Substitutions in a minibinder against a Parcubacteria carbonic anhydrase

The target was a carbonic anhydrase from the Parcubacteria group.

Target sequence: MSDQSSHNSQVLVLMCMDFRFHEQVVEQLKLRGIKTFDLKADAGAVKYLISSEKPAVRDWILENIEIARRLHHINAVILINHLDCGAYGGSASFQSKSEELKFHTEQLKQAKMIVGASFPDLKVGIMFAWLEDGQVTLKEL

Starting binder sequence: DLFDEDFDFEELTEEDMEFLEKFFAERLKRASKNPRLMARVKKRIRRILDRYGGKRNPKFREELLKLLRQ

Modelled complex:
């Protein structure tokens, strides 16, 4: 039987599985005071949450948030997309980095809307990450 | 701030509201043979209706009510 007090988490973080970002995003979240969190690292991060393309994946993402709410008592979700994401076709799929940033910002806003509507009692934050010379920049949107 | 204190349905555009309507309709359709999932999706729609008075888009409120009735 699990000890409920030992399973508490404040936040579920949804980000991409992309290996270039894991360590630094976790580190930067801790520096922002987000020290205890569940991590769900899916290819494309929010892509299949907002797309009808893979409805079983969307269902599973939403179910994972419900599980974290029920079992880990989260009060917030953080959604993180990143620049040059392979699930979106990488940066090569965009005419410019400015257009890529704008696109991911809109993706994240739609995902925030879905999560907020599905879980009105949870706070939802959105962030965007990119790499410059091996350094991850993590920006709140 | 990273987190908004309240989810503000009044800031949603008409396109966002149509997207949410389609989203919940699709969720209900996929839940048609799963009574626990169906009840959970309907509970979430009811919570939206509790928080959204329909000031800007009474049609959105009406469409959500229709979803609850199926």
């Amino acid at each position: 039987m699990s000890d409920q007090s030992s399973h508490n988490s404040q936040v579920l973080v949804l980000m991409c599985m992309d290996f270039r970002f894991h360590e630094q995003v976790v580190e930067q979240l801790k520096l922002r005071g987000i020290k205890t969190f569940d991590l769900k690292a899916d290819a494309g991060a929010v892509k299949y949450l907002i797309s009808s393309e893979k409805p079983a994946v969307r269902d599973w993402i939403l179910e994972n948030i419900e599980i974290a709410r029920r079992l880990h008592h989260i009060n917030a979700v953080i959604l993180i997309n990143h620049l040059d994401c392979g699930a979106y076709g990488g940066s090569a799929s965009f005419q410019s980095k400015s257009e890529e940033l704008k696109f991911h910002t809109e993706q994240l806003k739609q995902a925030k809307m879905i999560v907020g509507a599905s879980f009105p009692d949870l706070k939802v934050g959105i962030m965007f990450a990119w790499l410059e010379d091996g350094q991850v920049t993590l920006k709140e949107l | 701030d990273l987190f908004d204190e309240d989810f503000d349905f009044e800031e949603l555009t008409e396109e966002d509201m149509e997207f949410l309507e389609k989203f919940f309709a699709e969720r209900l359709k996929r839940a048609s043979k799963n009574p626990r999932l169906m009840a959970r999706v309907k509970k979430r729609i009811r919570r939206i209706l509790d928080r959204y008075g329909g000031k800007r888009n009474p049609k959105f409120r009406e469409e959500l009510l229709k979803l609850l009735r199926q």

All structures and outcomes described here were computed, and none was confirmed by experiment.

Trial 1. R40H replaced an arginine in the binder's helix 2 that formed a salt bridge with target E63. With this substitution, affinity was predicted to stay about the same, and the starting design remained the baseline. H40 gave up the salt bridge and only grazed target E66, while binder E26 came to rest against target S52. The charge pair with E63 therefore seemed to contribute little.

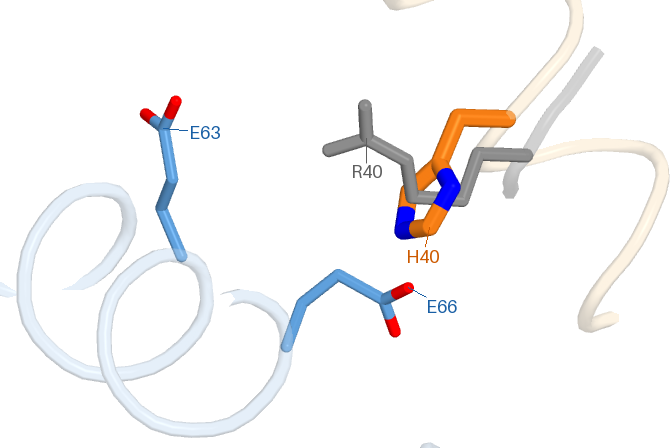
R40H near target E63 and E66, with the old side chain in gray, the new one in orange and target residues in blue. Here and below, any dashes link polar atoms that lie close in one sampled model; only those that persist from model to model count as bonds in the text.

Trial 2. F7H changed a residue in the binder's N-terminal loop that lay against target M113 and G116. The predicted outcome for binding was a decline, and the baseline was kept. The variant could not be placed reliably on the target. A polar imidazole ring was probably a poor partner for the nonpolar surface offered by a methionine and a glycine.

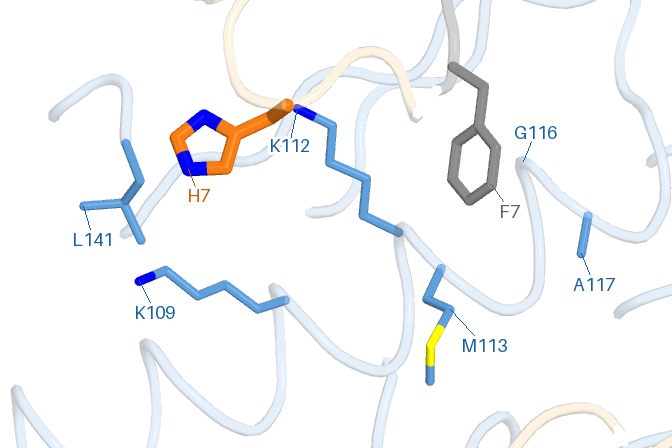
F7H laid onto the earlier design's pose, near target K112, M113, G116 and A117.

Trial 3. F7I replaced the same loop phenylalanine over target M113 and G116. It made for a far better binder in the prediction and became the baseline. I7 kept both contacts. Elsewhere, binder F19 gained contact with target I50 and Q110, binder R30 settled against target D59, and binder L12 eased away from M113. A compact aliphatic side chain may have suited this spot better than a ring, keeping it hydrophobic while letting helix 1 sit more snugly.

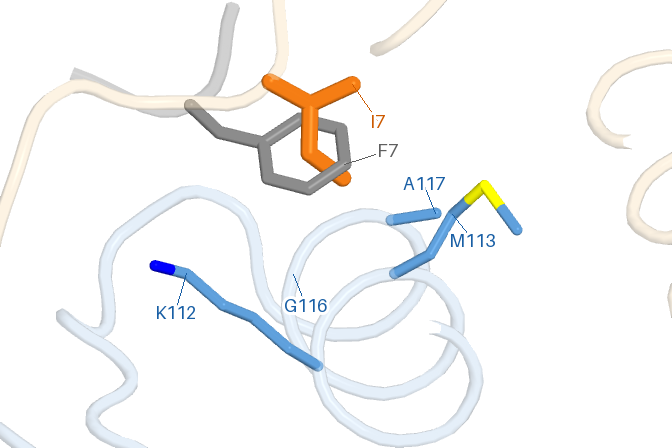
F7I beside target K112, M113, G116 and A117.

Trial 4. D16Y+F23E+R30W altered helix 1, where D16 touched target M113, F23 nestled among target R58, L62 and I114, and R30 lay against target P55 and paired with D59. With these substitutions, affinity was expected to fall steeply, and they were discarded. No dependable binding arrangement emerged. Putting a carboxylate into a largely hydrophobic site and removing a salt bridge were both plausible causes, but their effects could not be separated.

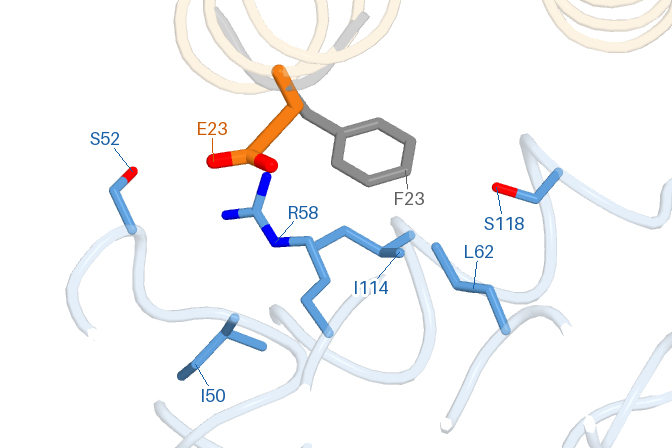
F23E laid onto the earlier design's pose, among target residues including R58, L62 and I114.

Trial 5. F3M+L12Y changed two loop residues. F3 covered the target's strand residues A76, I78, K123, V124 and G125, whereas L12 scarcely reached target M113. The computed outcome was a large decline in binding, so the baseline stood. The variant's position on the target was uncertain. A flexible methionine may have been unable to cover the strands as the flat ring had, although the tyrosine could also have played a part.

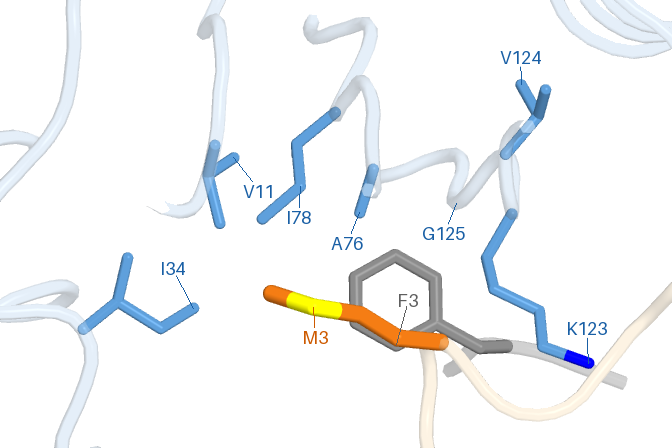
F3M with target A76, I78, K123, V124 and G125.

Trial 6. E5R+L12Y reversed the charge of a loop residue with no lasting target contact and enlarged the leucine at the edge of target M113. The pair made for a worse predicted binder and was not carried forward. R5 also found no steady partner. Y12 leaned on M113, while binder I7 lost its contact with that methionine. This exchange of one contact for another did not clearly explain the decline.

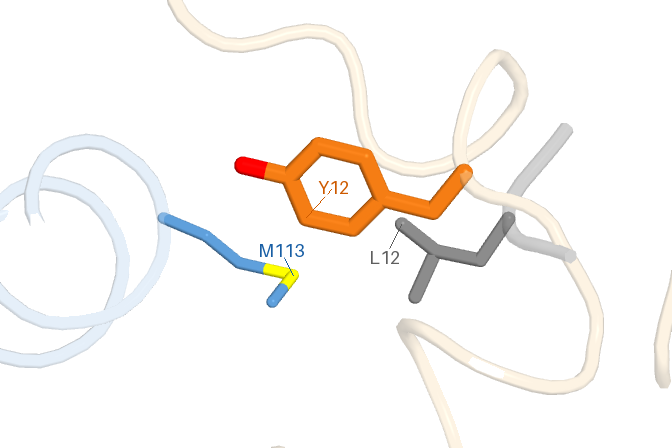
L12Y next to target M113.

Trial 7. D16E+L20A changed two helix 1 residues that both rested on target M113. With these substitutions, predicted affinity dropped sharply, and the baseline was retained. The modelled complex was too uncertain to show new contacts. Shortening leucine to alanine probably removed hydrophobic cover from the methionine, and the longer acidic side chain may have fitted poorly beside it. Neither substitution was tested alone.

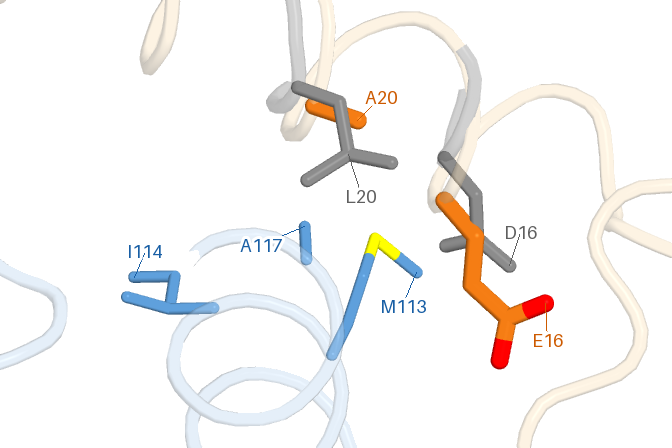
D16E+L20A with target M113, I114 and A117.

Trial 8. F19L replaced a helix 1 phenylalanine that touched target I50, Q110, M113 and I114. The result was a decline in predicted binding, and F19 stayed. L19 held on to Q110, M113 and I114 but no longer reached I50, while binder L12 regained contact with M113. Since leucine kept the position hydrophobic, the loss suggested that the reach and breadth of the aromatic ring mattered here.

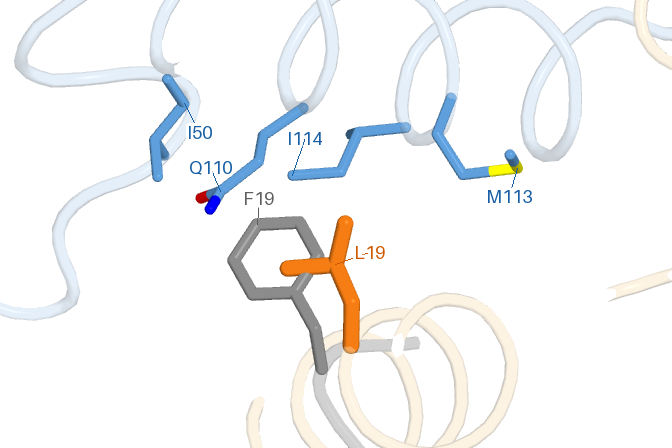
F19L among target I50, Q110, M113 and I114.

Trial 9. D4L+K22M+F23M removed the salt bridge from loop residue D4 to target K112 and changed two helix 1 residues: K22, which brushed target S52, and F23, which sat against target R58, L62 and I114. The combination made for a far worse modelled binder and was dropped. It had no well-defined placement on the target. Loss of the charge pair, of the rigid ring at position 23, or of both could have accounted for this.

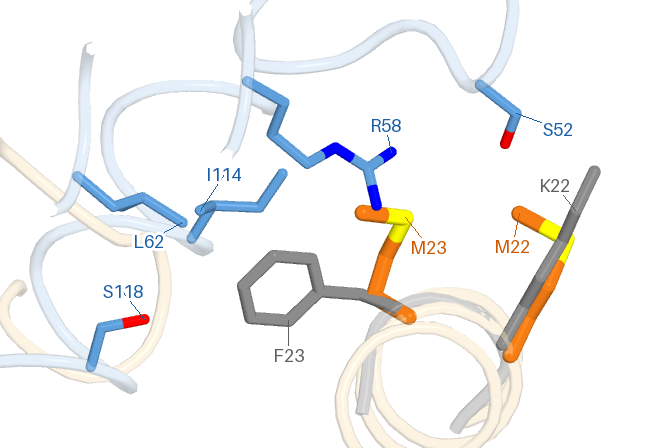
K22M+F23M laid onto the earlier design's pose, near target S52, R58, L62 and I114.

Trial 10. E5R+R44N changed E5, which had no steady partner, and R44 in helix 2. R44 paired with target E66, lay close to target R69, and both touched target S118 and hydrogen-bonded to its backbone. With these substitutions, affinity was predicted to increase, and both joined F7I in the baseline. N44 kept the interactions with S118 but lost the salt bridge, and R5 only skimmed target K112. A neutral amide may have helped by relieving repulsion from R69, though a contribution from R5 could not be excluded.

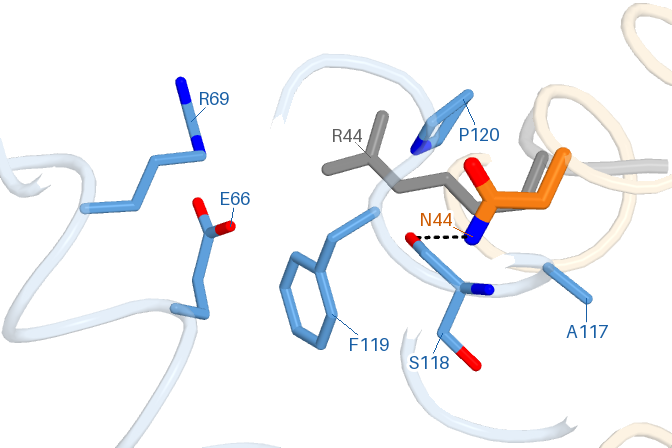
R44N near target E66, R69, S118 and P120.

Trial 11. L2F+F23E+E26Q changed loop residue L2, which lay on target I78, G125, M127 and E140, and two helix 1 residues. F23 contacted target R58, L62 and I114, while E26 hydrogen-bonded to target S52 and paired with R58. The predicted outcome was a severe decline in binding, and the baseline was unchanged. No trustworthy structure of the complex was obtained. As in trial 4, a charge at position 23 was a likely cause, here confounded with a bulkier residue 2 and a lost salt bridge.

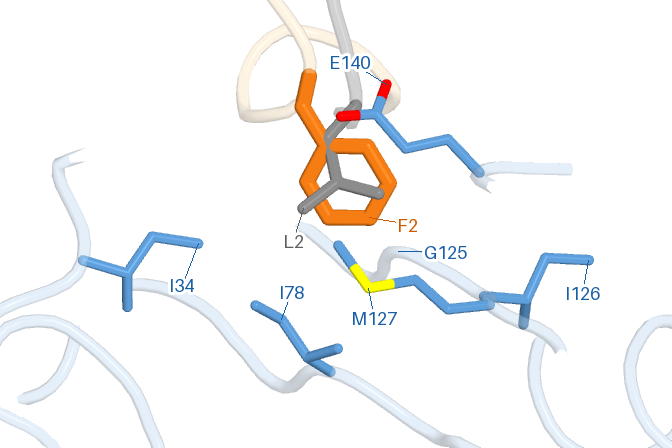
L2F with target I34, I78, G125, M127 and E140.

Trial 12. I7L+F9L+K22D changed I7, which touched target M113 and G116, its loop neighbor F9, which touched target A117, and K22, on the fringe of target S52. Together they made for an essentially unchanged binder in the prediction and were not adopted. L7 contacted M113 and A117, neither L9 nor D22 held a steady contact, and binder E26 lost its hydrogen bond to S52. Position 7 appeared to accept another aliphatic residue, which may have made up for the contact lost at position 9.

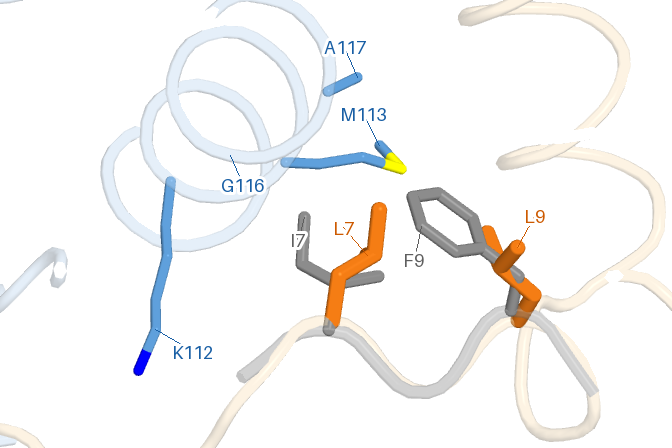
I7L+F9L beside target K112, M113, G116 and A117.

Trial 13. R27F+R30Y replaced the two helix 1 arginines that formed salt bridges with target D59; R27 also touched target L62, and R30 target P55. With these substitutions, computed affinity fell a long way, and the arginines were kept. F27 rested against D59 and L62, and Y30 against P55 and D59. The rings thus preserved contact without supplying charge, which suggested that D59 needed a positive partner and was poorly served by aromatic cover.

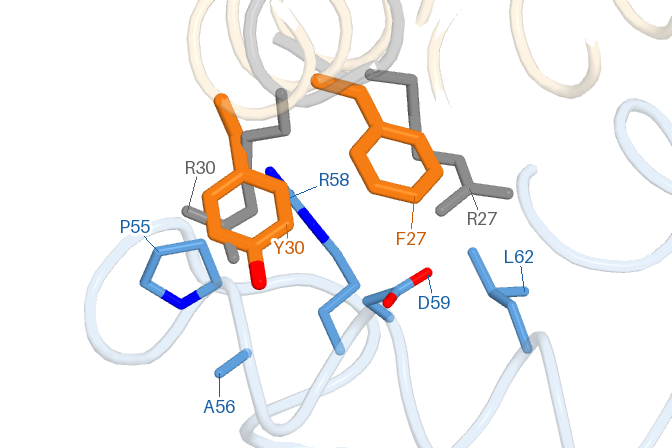
R27F+R30Y near target P55, D59 and L62.

Trial 14. L12Y was tried alone, at the loop position where leucine made only glancing contact with target M113. The predicted outcome was no appreciable change in binding, so the baseline stayed. Y12 settled onto M113, but binder I7 lost that contact and binder F9 left target A117. The tyrosine seemed to redistribute the loop's contacts without a net benefit.

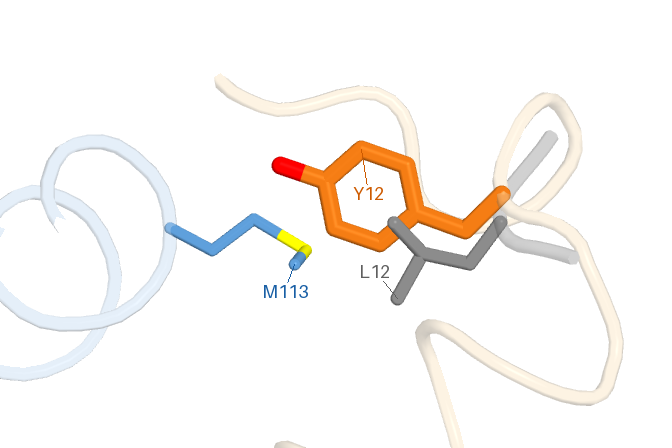
L12Y with target M113.

Trial 15. F23L replaced only the helix 1 ring lodged among target R58, L62 and I114. It made for a far worse predicted binder and was rejected. L23 kept R58 and I114 but missed L62. Binder F19, L20 and F24 also lost their respective contacts with target Q110, M113 and A117, while binder F9, R30 and R40 gained ones with target P120, A56 and E63. The phenylalanine probably set the seating of the whole helix, a job for which hydrophobicity alone was not enough.

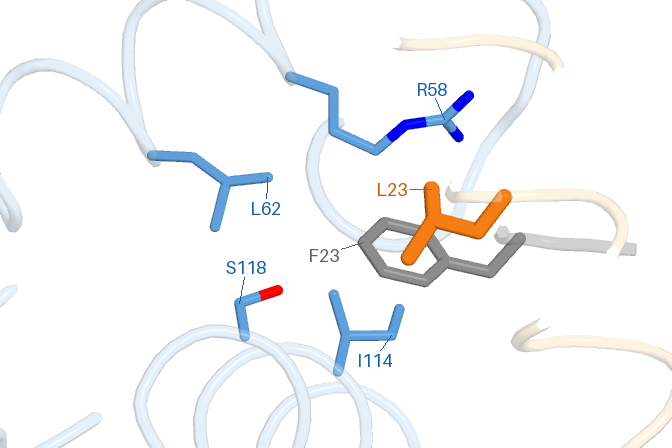
F23L among target R58, L62, I114 and S118.

Trial 16. L2N+E18Q+F23V changed L2, on target I78, G125, M127 and E140; E18, a helix 1 residue with no regular target contact; and F23, on target R58, L62 and I114. With these substitutions, affinity was predicted to decrease greatly, and none was kept. N2 left its patch and made a backbone hydrogen bond to target K112, while binder F3 lost target K123 and V124. Q18 remained unengaged, and V23 fell short of L62. Both the loop's hold on the strands and the helix's anchor were probably weakened.

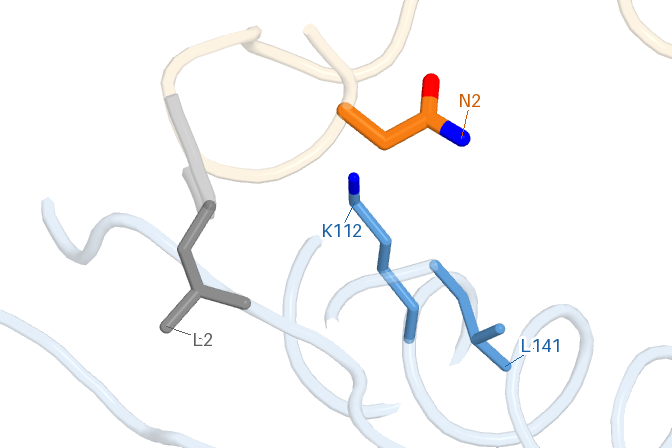
L2N near target K112 and L141, with the old binder laid onto the new pose.

Trial 17. F9Y+L12Y+R47H changed F9, which touched target A117, L12, which hardly met target M113, and R47 in helix 2, which lay against target P120. The outcome was an improvement in predicted binding, and all three entered the baseline. Y9 only grazed A117, Y12 took over the M113 contact from binder I7, and H47 stayed on P120. Binder D4 also drew against target K112. Because L12Y alone had been neutral, the gain probably required one or both of the other substitutions, but the contacts offered no clear mechanism.

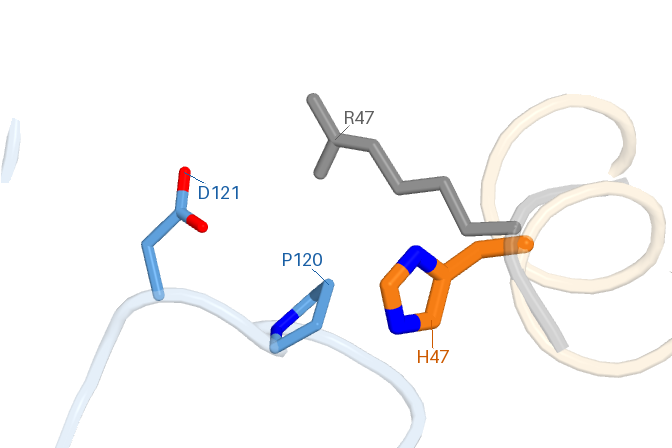
R47H beside target P120 and D121.

Trial 18. F3M+F23V replaced the loop ring on target A76, I78, K123, V124 and G125 and the helix 1 ring on target R58, L62 and I114. The pair made for a worse binder in the prediction, and the baseline held. M3 retained only A76, and V23 again missed L62. Binder D4 lost its salt bridge to target K112, although binder I48 gained contact with target A117. The smaller side chains likely left both sites underfilled, with the share of each unknown.

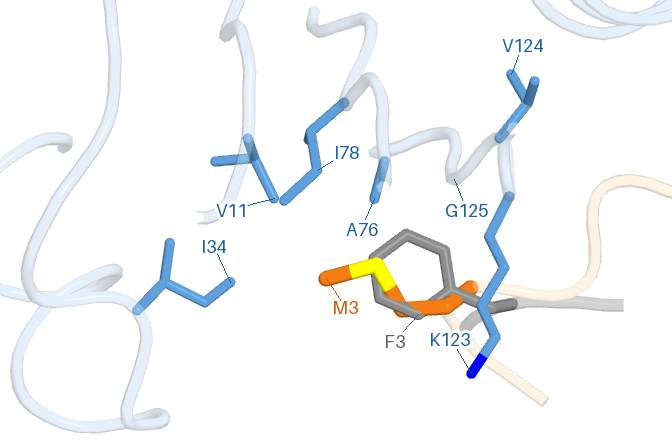
F3M near target A76, I78, K123, V124 and G125.

Trial 19. F3M+R27M+I48V changed F3 on the same strand patch, R27, which paired with target D59 and touched L62, and I48 in helix 2, which just brushed target A117. With these substitutions, affinity was expected to decrease, and they were set aside. M3 touched target V11, A76 and K123, M27 kept L62 without the salt bridge, and V48 rested on A117. Reduced cover of the strands and the lost charge pair were both plausible reasons, in line with earlier trials at those positions.

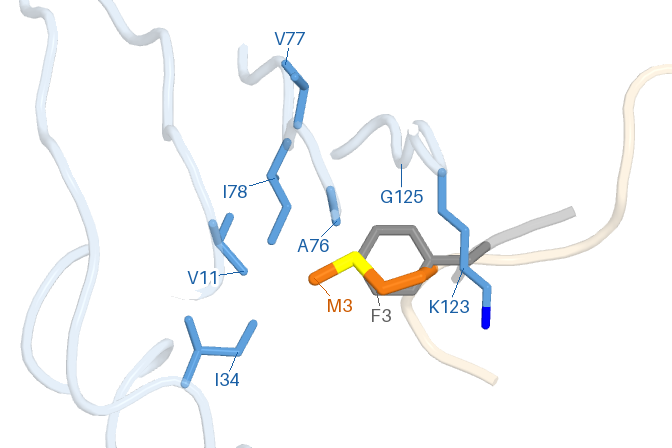
F3M with target V11, A76, I78, K123 and G125.

The best design was the baseline from trial 17, carrying E5R+F7I+F9Y+L12Y+R44N+R47H. It was predicted to bind far better than the starting design, and its interface was modelled with confidence.

Final binder sequence: DLFDRDIDYEEYTEEDMEFLEKFFAERLKRASKNPRLMARVKKNIRHILDRYGGKRNPKFREELLKLLRQ

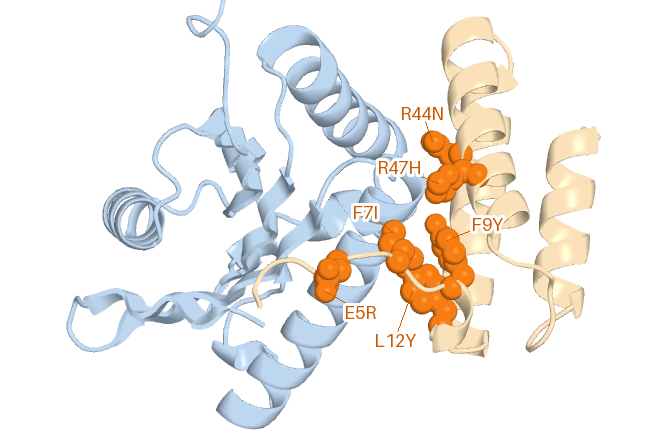
The whole final complex, with the target in pale blue, the binder in pale orange and the side chains that differ from the start as orange spheres.

Against this target, the predictions favored phenylalanines at binder positions 19 and 23, reaching target I50 and L62 respectively and sharing I114. Leucine fell short at both, especially at 23, and every variant that lost F23 fared worse. They also favored hydrophobic L2 and aromatic F3 on the target's strands, D16 and L20 on target M113, and positive R27 and R30 at target D59, although that evidence came from combined substitutions.

At binder position 7, an aliphatic side chain was preferred, with isoleucine giving the only large predicted gain. A neutral hydrogen-bonding residue at 44, facing the backbone of target S118, was part of a further gain, while binder positions 9, 12, 40 and 47 tolerated change. The predictions argued against shrinking the anchoring rings, placing polar or charged side chains at binder positions 2, 7 or 23, and trading the arginines at target D59 for uncharged residues.